Side-chain replacements in a minibinder against a Phascolarctobacterium protein

The target is a nucleotidyltransferase domain-containing protein from Phascolarctobacterium.

Target sequence: MKLGLSEKHFQLIVETLKQANIDRAVVFGSRTKGNWRENSDIDIAVFGASVNIGALGLQLDELPMPYKFDIVDYNNINSYALRDHIDRVGIEIYTK

Starting binder sequence: MPTLAEFIESAREHYIRERDLVIGLAAAGAGITPDQLARILAFLARNFARAVRRFIELDRAAQ

Predicted complex (target, then binder):
Amino acid sequence: MKLGLSEKHFQLIVETLKQANIDRAVVFGSRTKGNWRENSDIDIAVFGASVNIGALGLQLDELPMPYKFDIVDYNNINSYALRDHIDRVGIEIYTK
Amino acid sequence: MPTLAEFIESAREHYIRERDLVIGLAAAGAGITPDQLARILAFLARNFARAVRRFIELDRAAQ
Repeated sequence: MKLGLSEKHFQLIVETLKQANIDRAVVFGSRTKGNWRENSDIDIAVFGASVNIGALGLQLDELPMPYKFDIVDYNNINSYALRDHIDRVGIEIYTK
Repeated sequence: MPTLAEFIESAREHYIRERDLVIGLAAAGAGITPDQLARILAFLARNFARAVRRFIELDRAAQ
């Protein structure tokens, strides 16, 4: 059970990212630190040209699971601290 | 490294661009229902608010 997610939920997330034509996706935040709660947010950094954050967010929020998603476009990160955090603790969940 | 004000302005500009894109797609008949539009807009606003909070928390930790 990866990141506190069932295999079914994990696969649904990955398939959604694949259908959204995302190049690479990395989970960060509480899910990578082992201190998640049952309903903790899933923080995802996505890599790709011209990522449509709103459309991806809707697709993920419509999945039949109880989690809320927060999505960061890695190429638009203006915080060195956030970028460093993602680079250090991020767990890749999808790559083309 | 950006100041907090610089980060907020940049994050706000990205939020506005994404918001206006989705509104424009809905107006152009891209098959986005009013309910879907409302959900996308709520997601974008929450995403922006969390980006600001995350910047504050992580930059403080780096001090």

All structures and effects on binding described here are computational predictions, not laboratory measurements.

The first design carries M1R at the binder's N-terminus. The starting binder, which serves as the working design, cannot be placed reliably on the target, so what its methionine touches is unknown. Computed binding stays about the same. The placement is still uncertain with arginine, and exchanging a nonpolar side chain for a positive one at this end of the chain brings no evident benefit.

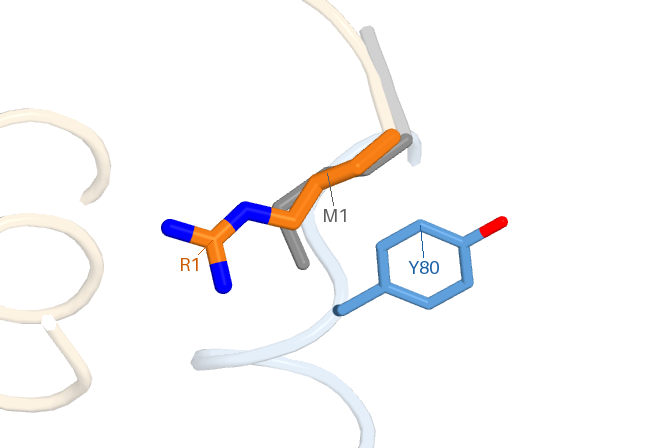
Binder replacement M1R near target Y80, with the old side chain in gray, the new one in orange and the target residue in blue. These views use one predicted model apiece and draw its polar contacts as dashes; a bond that most other predictions lack is treated as absent in the text.

L44R puts a charged side chain in the binder's second helix, in place of a leucine whose partners are likewise unresolved. Computed binding goes down. No dependable contacts emerge to explain this, although the loss of a hydrophobic side chain could disturb either the packing of the helices or a surface that meets the target.

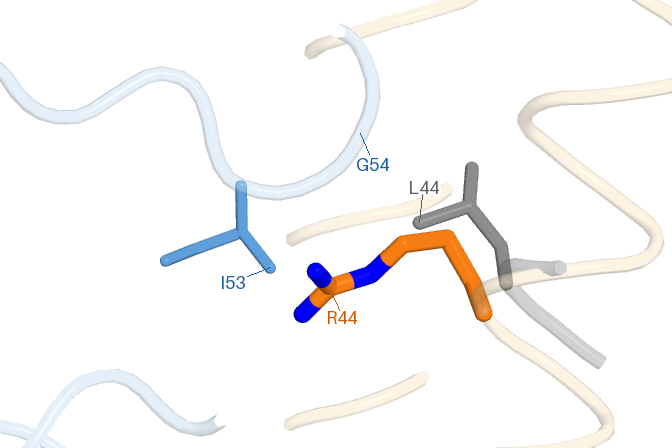
Binder replacement L44R, shown with target I53 and G54.

M1V returns to the terminal methionine, which has no assigned contacts, and substitutes a shorter, branched nonpolar residue. There is no appreciable change in computed binding, and the complex remains poorly defined. Since methionine, arginine and valine fare alike, this side chain probably matters little in the starting binder.

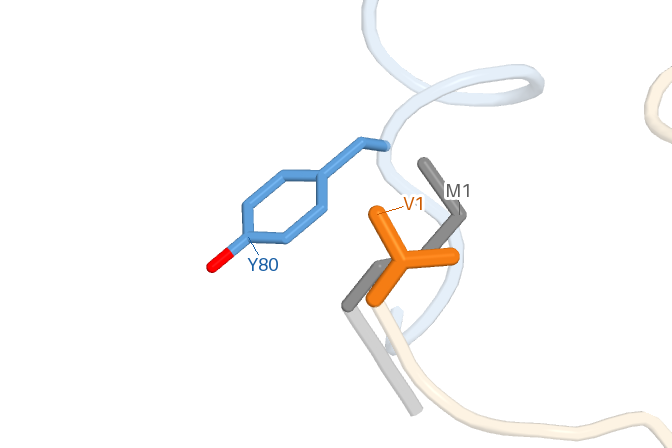
Binder replacement M1V beside target Y80.

Near the end of the second helix, F55S exchanges a large aromatic residue, its contacts undetermined, for a small polar one. Computed binding holds level. The serine makes no consistent contact with the target, and the ring appears to be dispensable in this background.

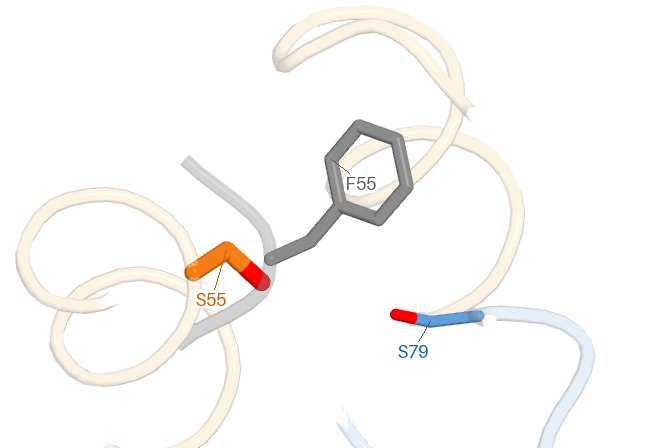
Binder replacement F55S, with target S79.

R50H replaces a second-helix arginine, also without established partners, with the shorter and mostly neutral histidine. The design matches the working design in computed binding. H50 lies against target D70 and forms a hydrogen bond with it. A hydrogen-bond donor suits an acidic neighbor, but arginine can fill that role too, which may be why nothing is gained.

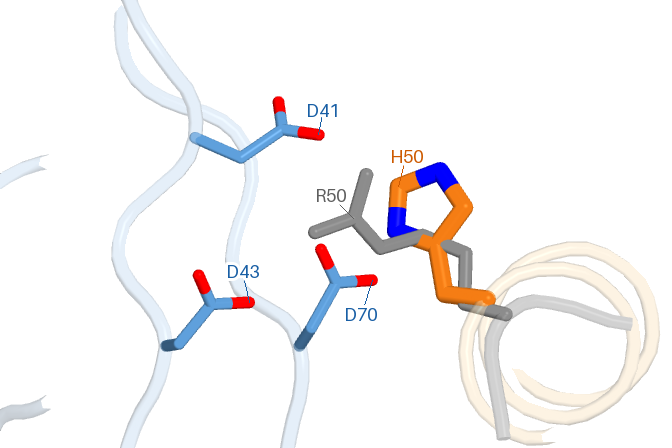
Binder replacement R50H and target residues D41, D43 and D70.

In the first helix, L21Q swaps a leucine of unknown contacts for a polar amide of similar size. This leaves computed binding essentially where it was. The binder's position on the target is still unsettled, so the result suggests only that the site tolerates some polarity.

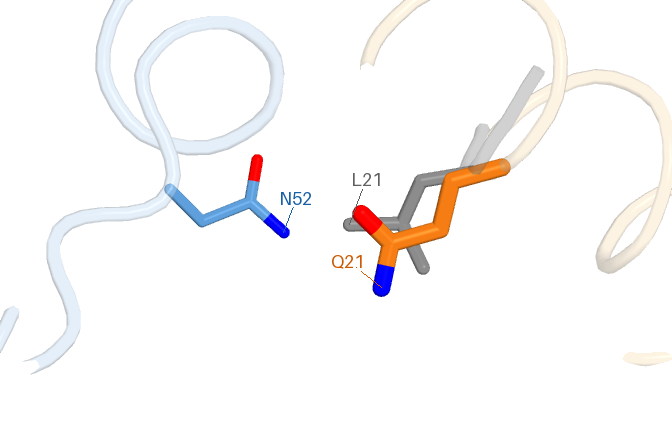
Binder replacement L21Q next to target N52.

R39M removes a positive charge early in the second helix while keeping a long, flexible side chain. The arginine's partners cannot be read from the starting model. With methionine, computed binding goes down. This variant has no trustworthy placement either, so a useful role for the charge is an inference from chemistry alone. The starting sequence remains the working design.

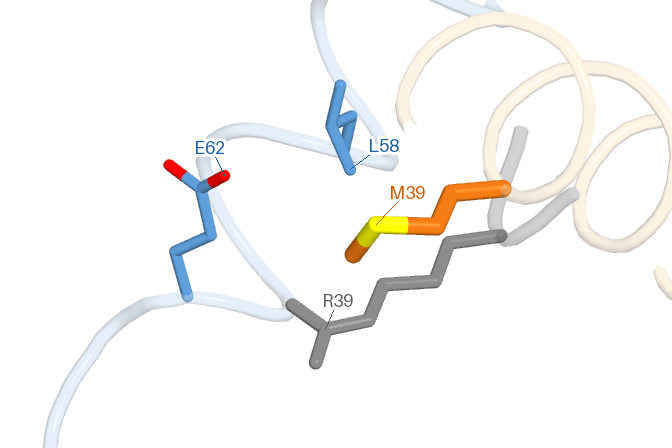
Binder replacement R39M, shown with target L58 and E62.

At the neighboring position, I40M changes a branched isoleucine, again with no defined contacts, to an unbranched methionine. Computed binding goes up. The binder now takes a definite position, with M40 resting against G54, A55 and L58 on a target helix. Glycine and alanine leave a shallow stretch on a helix surface, and the longer, more pliable methionine plausibly fits across it better than isoleucine does. Methionine also tends to favor helix formation more. I40M is carried forward in the working design.

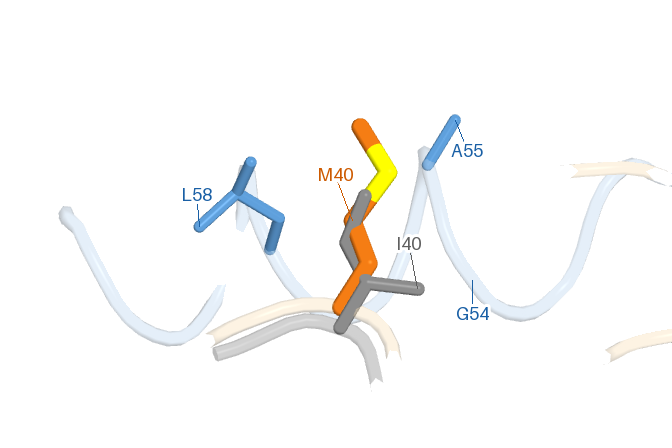
Binder replacement I40M against target G54, A55 and L58.

F55Y adds a hydroxyl group to a binder ring that, in the working design, leans on target S79. Computed binding hardly moves. The tyrosine meets the same serine and shows no new hydrogen bond to the target, so the hydroxyl seems to add nothing useful.

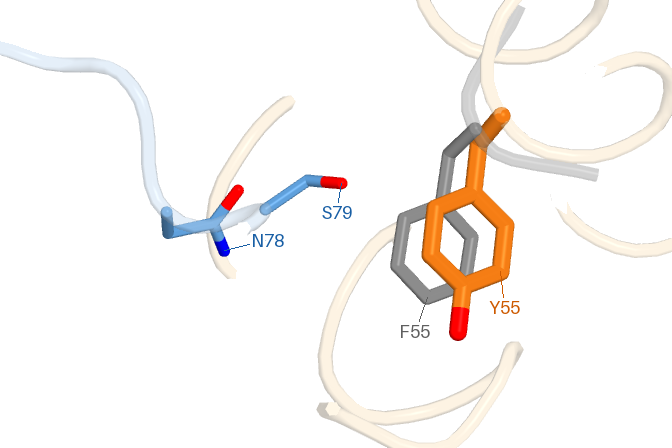
Binder replacement F55Y near target N78 and S79.

F43R alters the middle of the second helix, where the phenylalanine is nestled against target G57 and D61 on a helix and F69 and I71 on a strand. Computed binding goes down sharply, and the binder can no longer be placed with confidence. The ring probably covers a largely nonpolar patch between helix and strand. Arginine would be costly to bury there, and the nearby acid of target D61 apparently does not compensate.

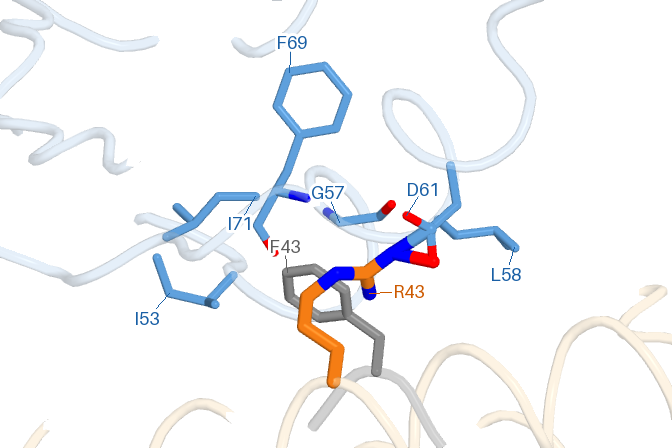
Binder replacement F43R among target I53, G57, L58, D61, F69 and I71.

S10R lengthens a first-helix residue that only grazes target N78. The result is about the same computed binding. Arginine makes fuller contact with that asparagine, but restraining a flexible side chain against a polar loop may cost as much as the contact returns. The working design keeps its serine.

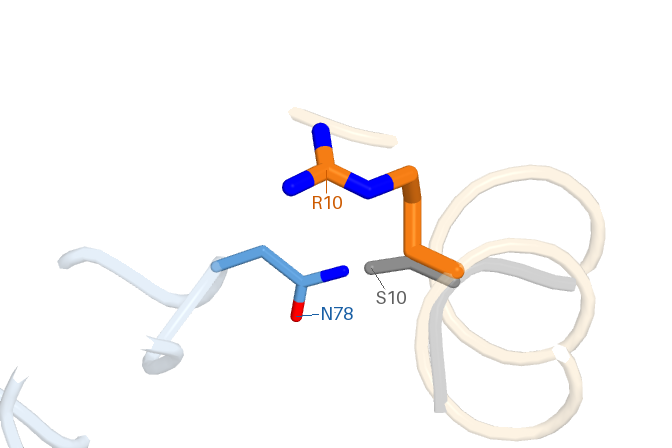
Binder replacement S10R beside target N78.

F55N puts a small amide in place of the binder ring that rests on target S79. Once more, computed binding is effectively unchanged. N55 just brushes the serine, while elsewhere binder L58 gains contact with target A81 and binder M1 loses contact with target Y80. These shifts may offset each other, although the similar results with serine and tyrosine suggest more simply that position 55 contributes little. The replacement is not kept.

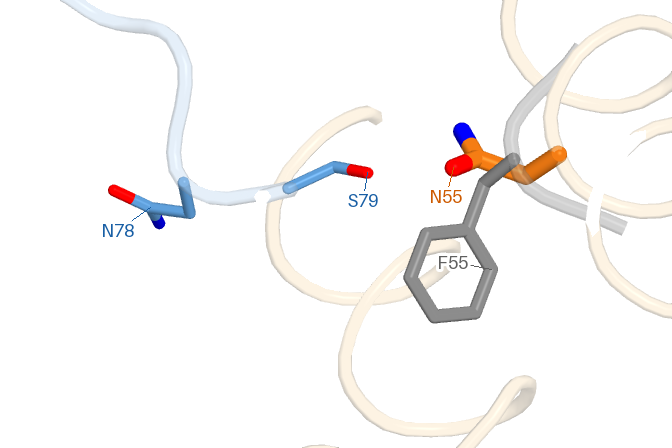
Binder replacement F55N, with target N78 and S79.

In the first helix, F7Q replaces a phenylalanine that lies against the target loop residues N78 and S79. Computed binding goes up. Glutamine stays in contact with target S79 and now hydrogen-bonds to it, and binder L58 comes to rest on target A81. An amide probably suits this polar loop better than a ring without conventional hydrogen-bonding groups. The contact made by binder L58 is a less likely explanation, because it also appears with F55N to no net benefit. The working design becomes F7Q+I40M.

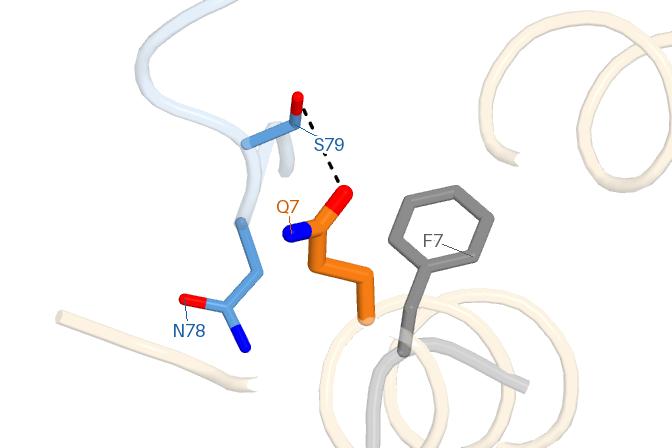
Binder replacement F7Q alongside target N78 and S79.

The next design applies F43R to this updated background, in which the phenylalanine touches target G57 and I71. Computed binding again goes down by a large margin, and no reliable arrangement of the complex remains. The hydrogen bond from binder Q7 evidently cannot make up for the change, which supports the view that this part of the target needs a nonpolar partner.

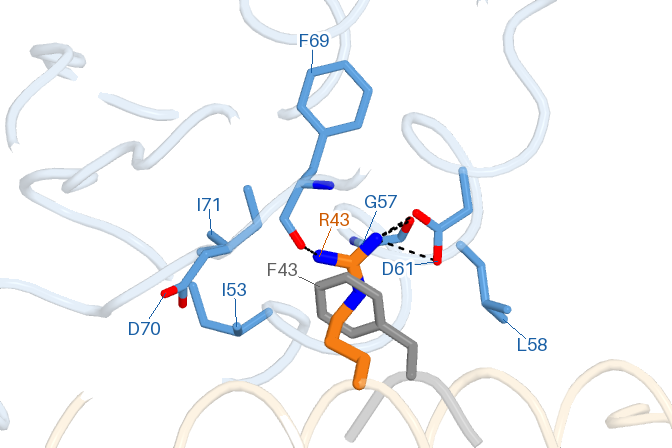
Binder replacement F43R, shown with target I53, G57, L58, D61, F69, D70 and I71.

M40E places a carboxylate where the binder's methionine spans target G54, A55 and L58. Computed binding goes down steeply, and the variant loses its well-defined position on the target. Glutamate is close to methionine in length and also favors helices, so those properties alone seem insufficient. Its charge would probably have to shed water against a surface with no positive side chain to balance it. Methionine is retained.

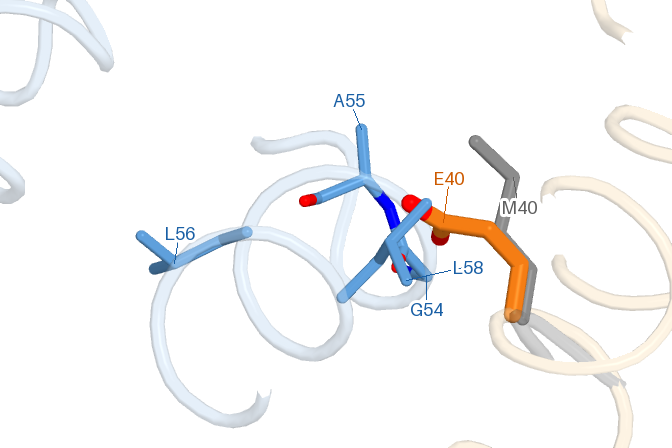
Binder replacement M40E, overlaid on the working design's pose, with target G54, A55, L56 and L58.

E18Q converts an acid in the first helix to its amide. The glutamate lies against target I53 and hydrogen-bonds to that residue's backbone. Computed binding goes up markedly. Q18 preserves both interactions and adds a hydrogen bond to the backbone of target V51, while binder H14 gains one to target D73. A charged carboxylate can only accept hydrogen bonds, whereas an amide can also donate them, so glutamine can pair with both NH and carbonyl groups along an exposed backbone. That ability, together with the lower cost of burying a neutral group, is the likely reason for the gain. E18Q is kept.

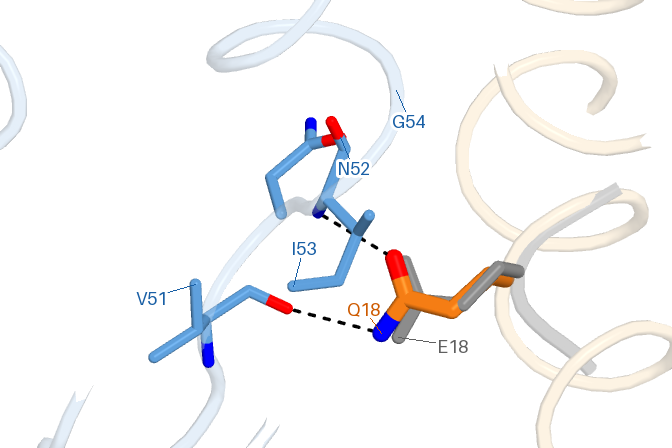
Binder replacement E18Q with target V51, N52, I53 and G54.

The best design of the series is F7Q+E18Q+I40M. Its computed binding is far above that of the starting binder, and its interface is predicted with confidence.

Final binder sequence: MPTLAEQIESAREHYIRQRDLVIGLAAAGAGITPDQLARMLAFLARNFARAVRRFIELDRAAQ

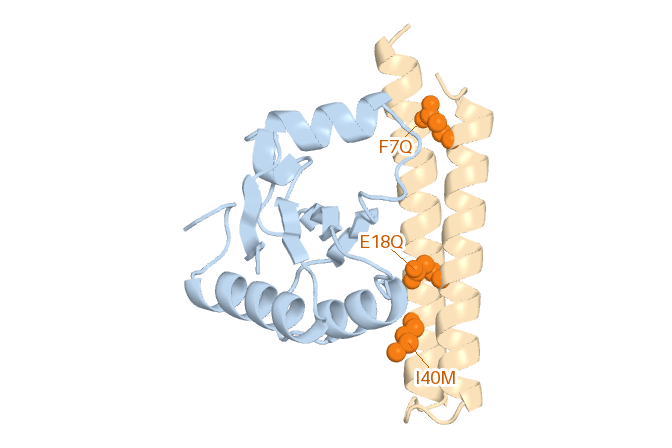
The whole final complex, with the target in pale blue, the binder in pale orange and the side chains changed by F7Q+E18Q+I40M as orange spheres.

Against this target, the predictions favor a nonpolar center on the binder's second helix. Position 40 does best with a flexible hydrophobic side chain over target G54, A55 and L58, where methionine outranks both isoleucine and glutamate. Position 43 is well served by phenylalanine against target G57, D61, F69 and I71, and position 44 by leucine against target I53 and G54, although arginine is the only alternative examined at either site. Charged residues are best avoided at all three positions, since each one tried lowers computed binding, severely so at 40 and 43.

On the first helix, the predictions favor neutral amides facing the target's loops. The largest gain comes from glutamine at position 18, which engages the backbone of target V51 and I53 and is much preferred to an acid. Glutamine at position 7, hydrogen-bonded to target S79, is preferred to phenylalanine. Binder H14 and R17 extend this polar surface with hydrogen bonds to target D73 and N76, respectively, but neither is varied here.

Around the center, the final model pairs binder arginines with target acids: R39 with E62, R46 with D61, R50 with D41, D43 and D70, and R54 with D43. The first of these salt bridges may explain why methionine does worse at position 39, and it argues for keeping a positive charge there. Evidence for the others is weaker, as histidine is tolerated at position 50 in the starting binder and positions 46 and 54 are untested. Binder positions 1, 10, 21 and 55 touch the target but are indifferent to the replacements tried. Overall, predicted binding is best with hydrophobic side chains at 40, 43 and 44, glutamines at 7 and 18, and arginine at 39.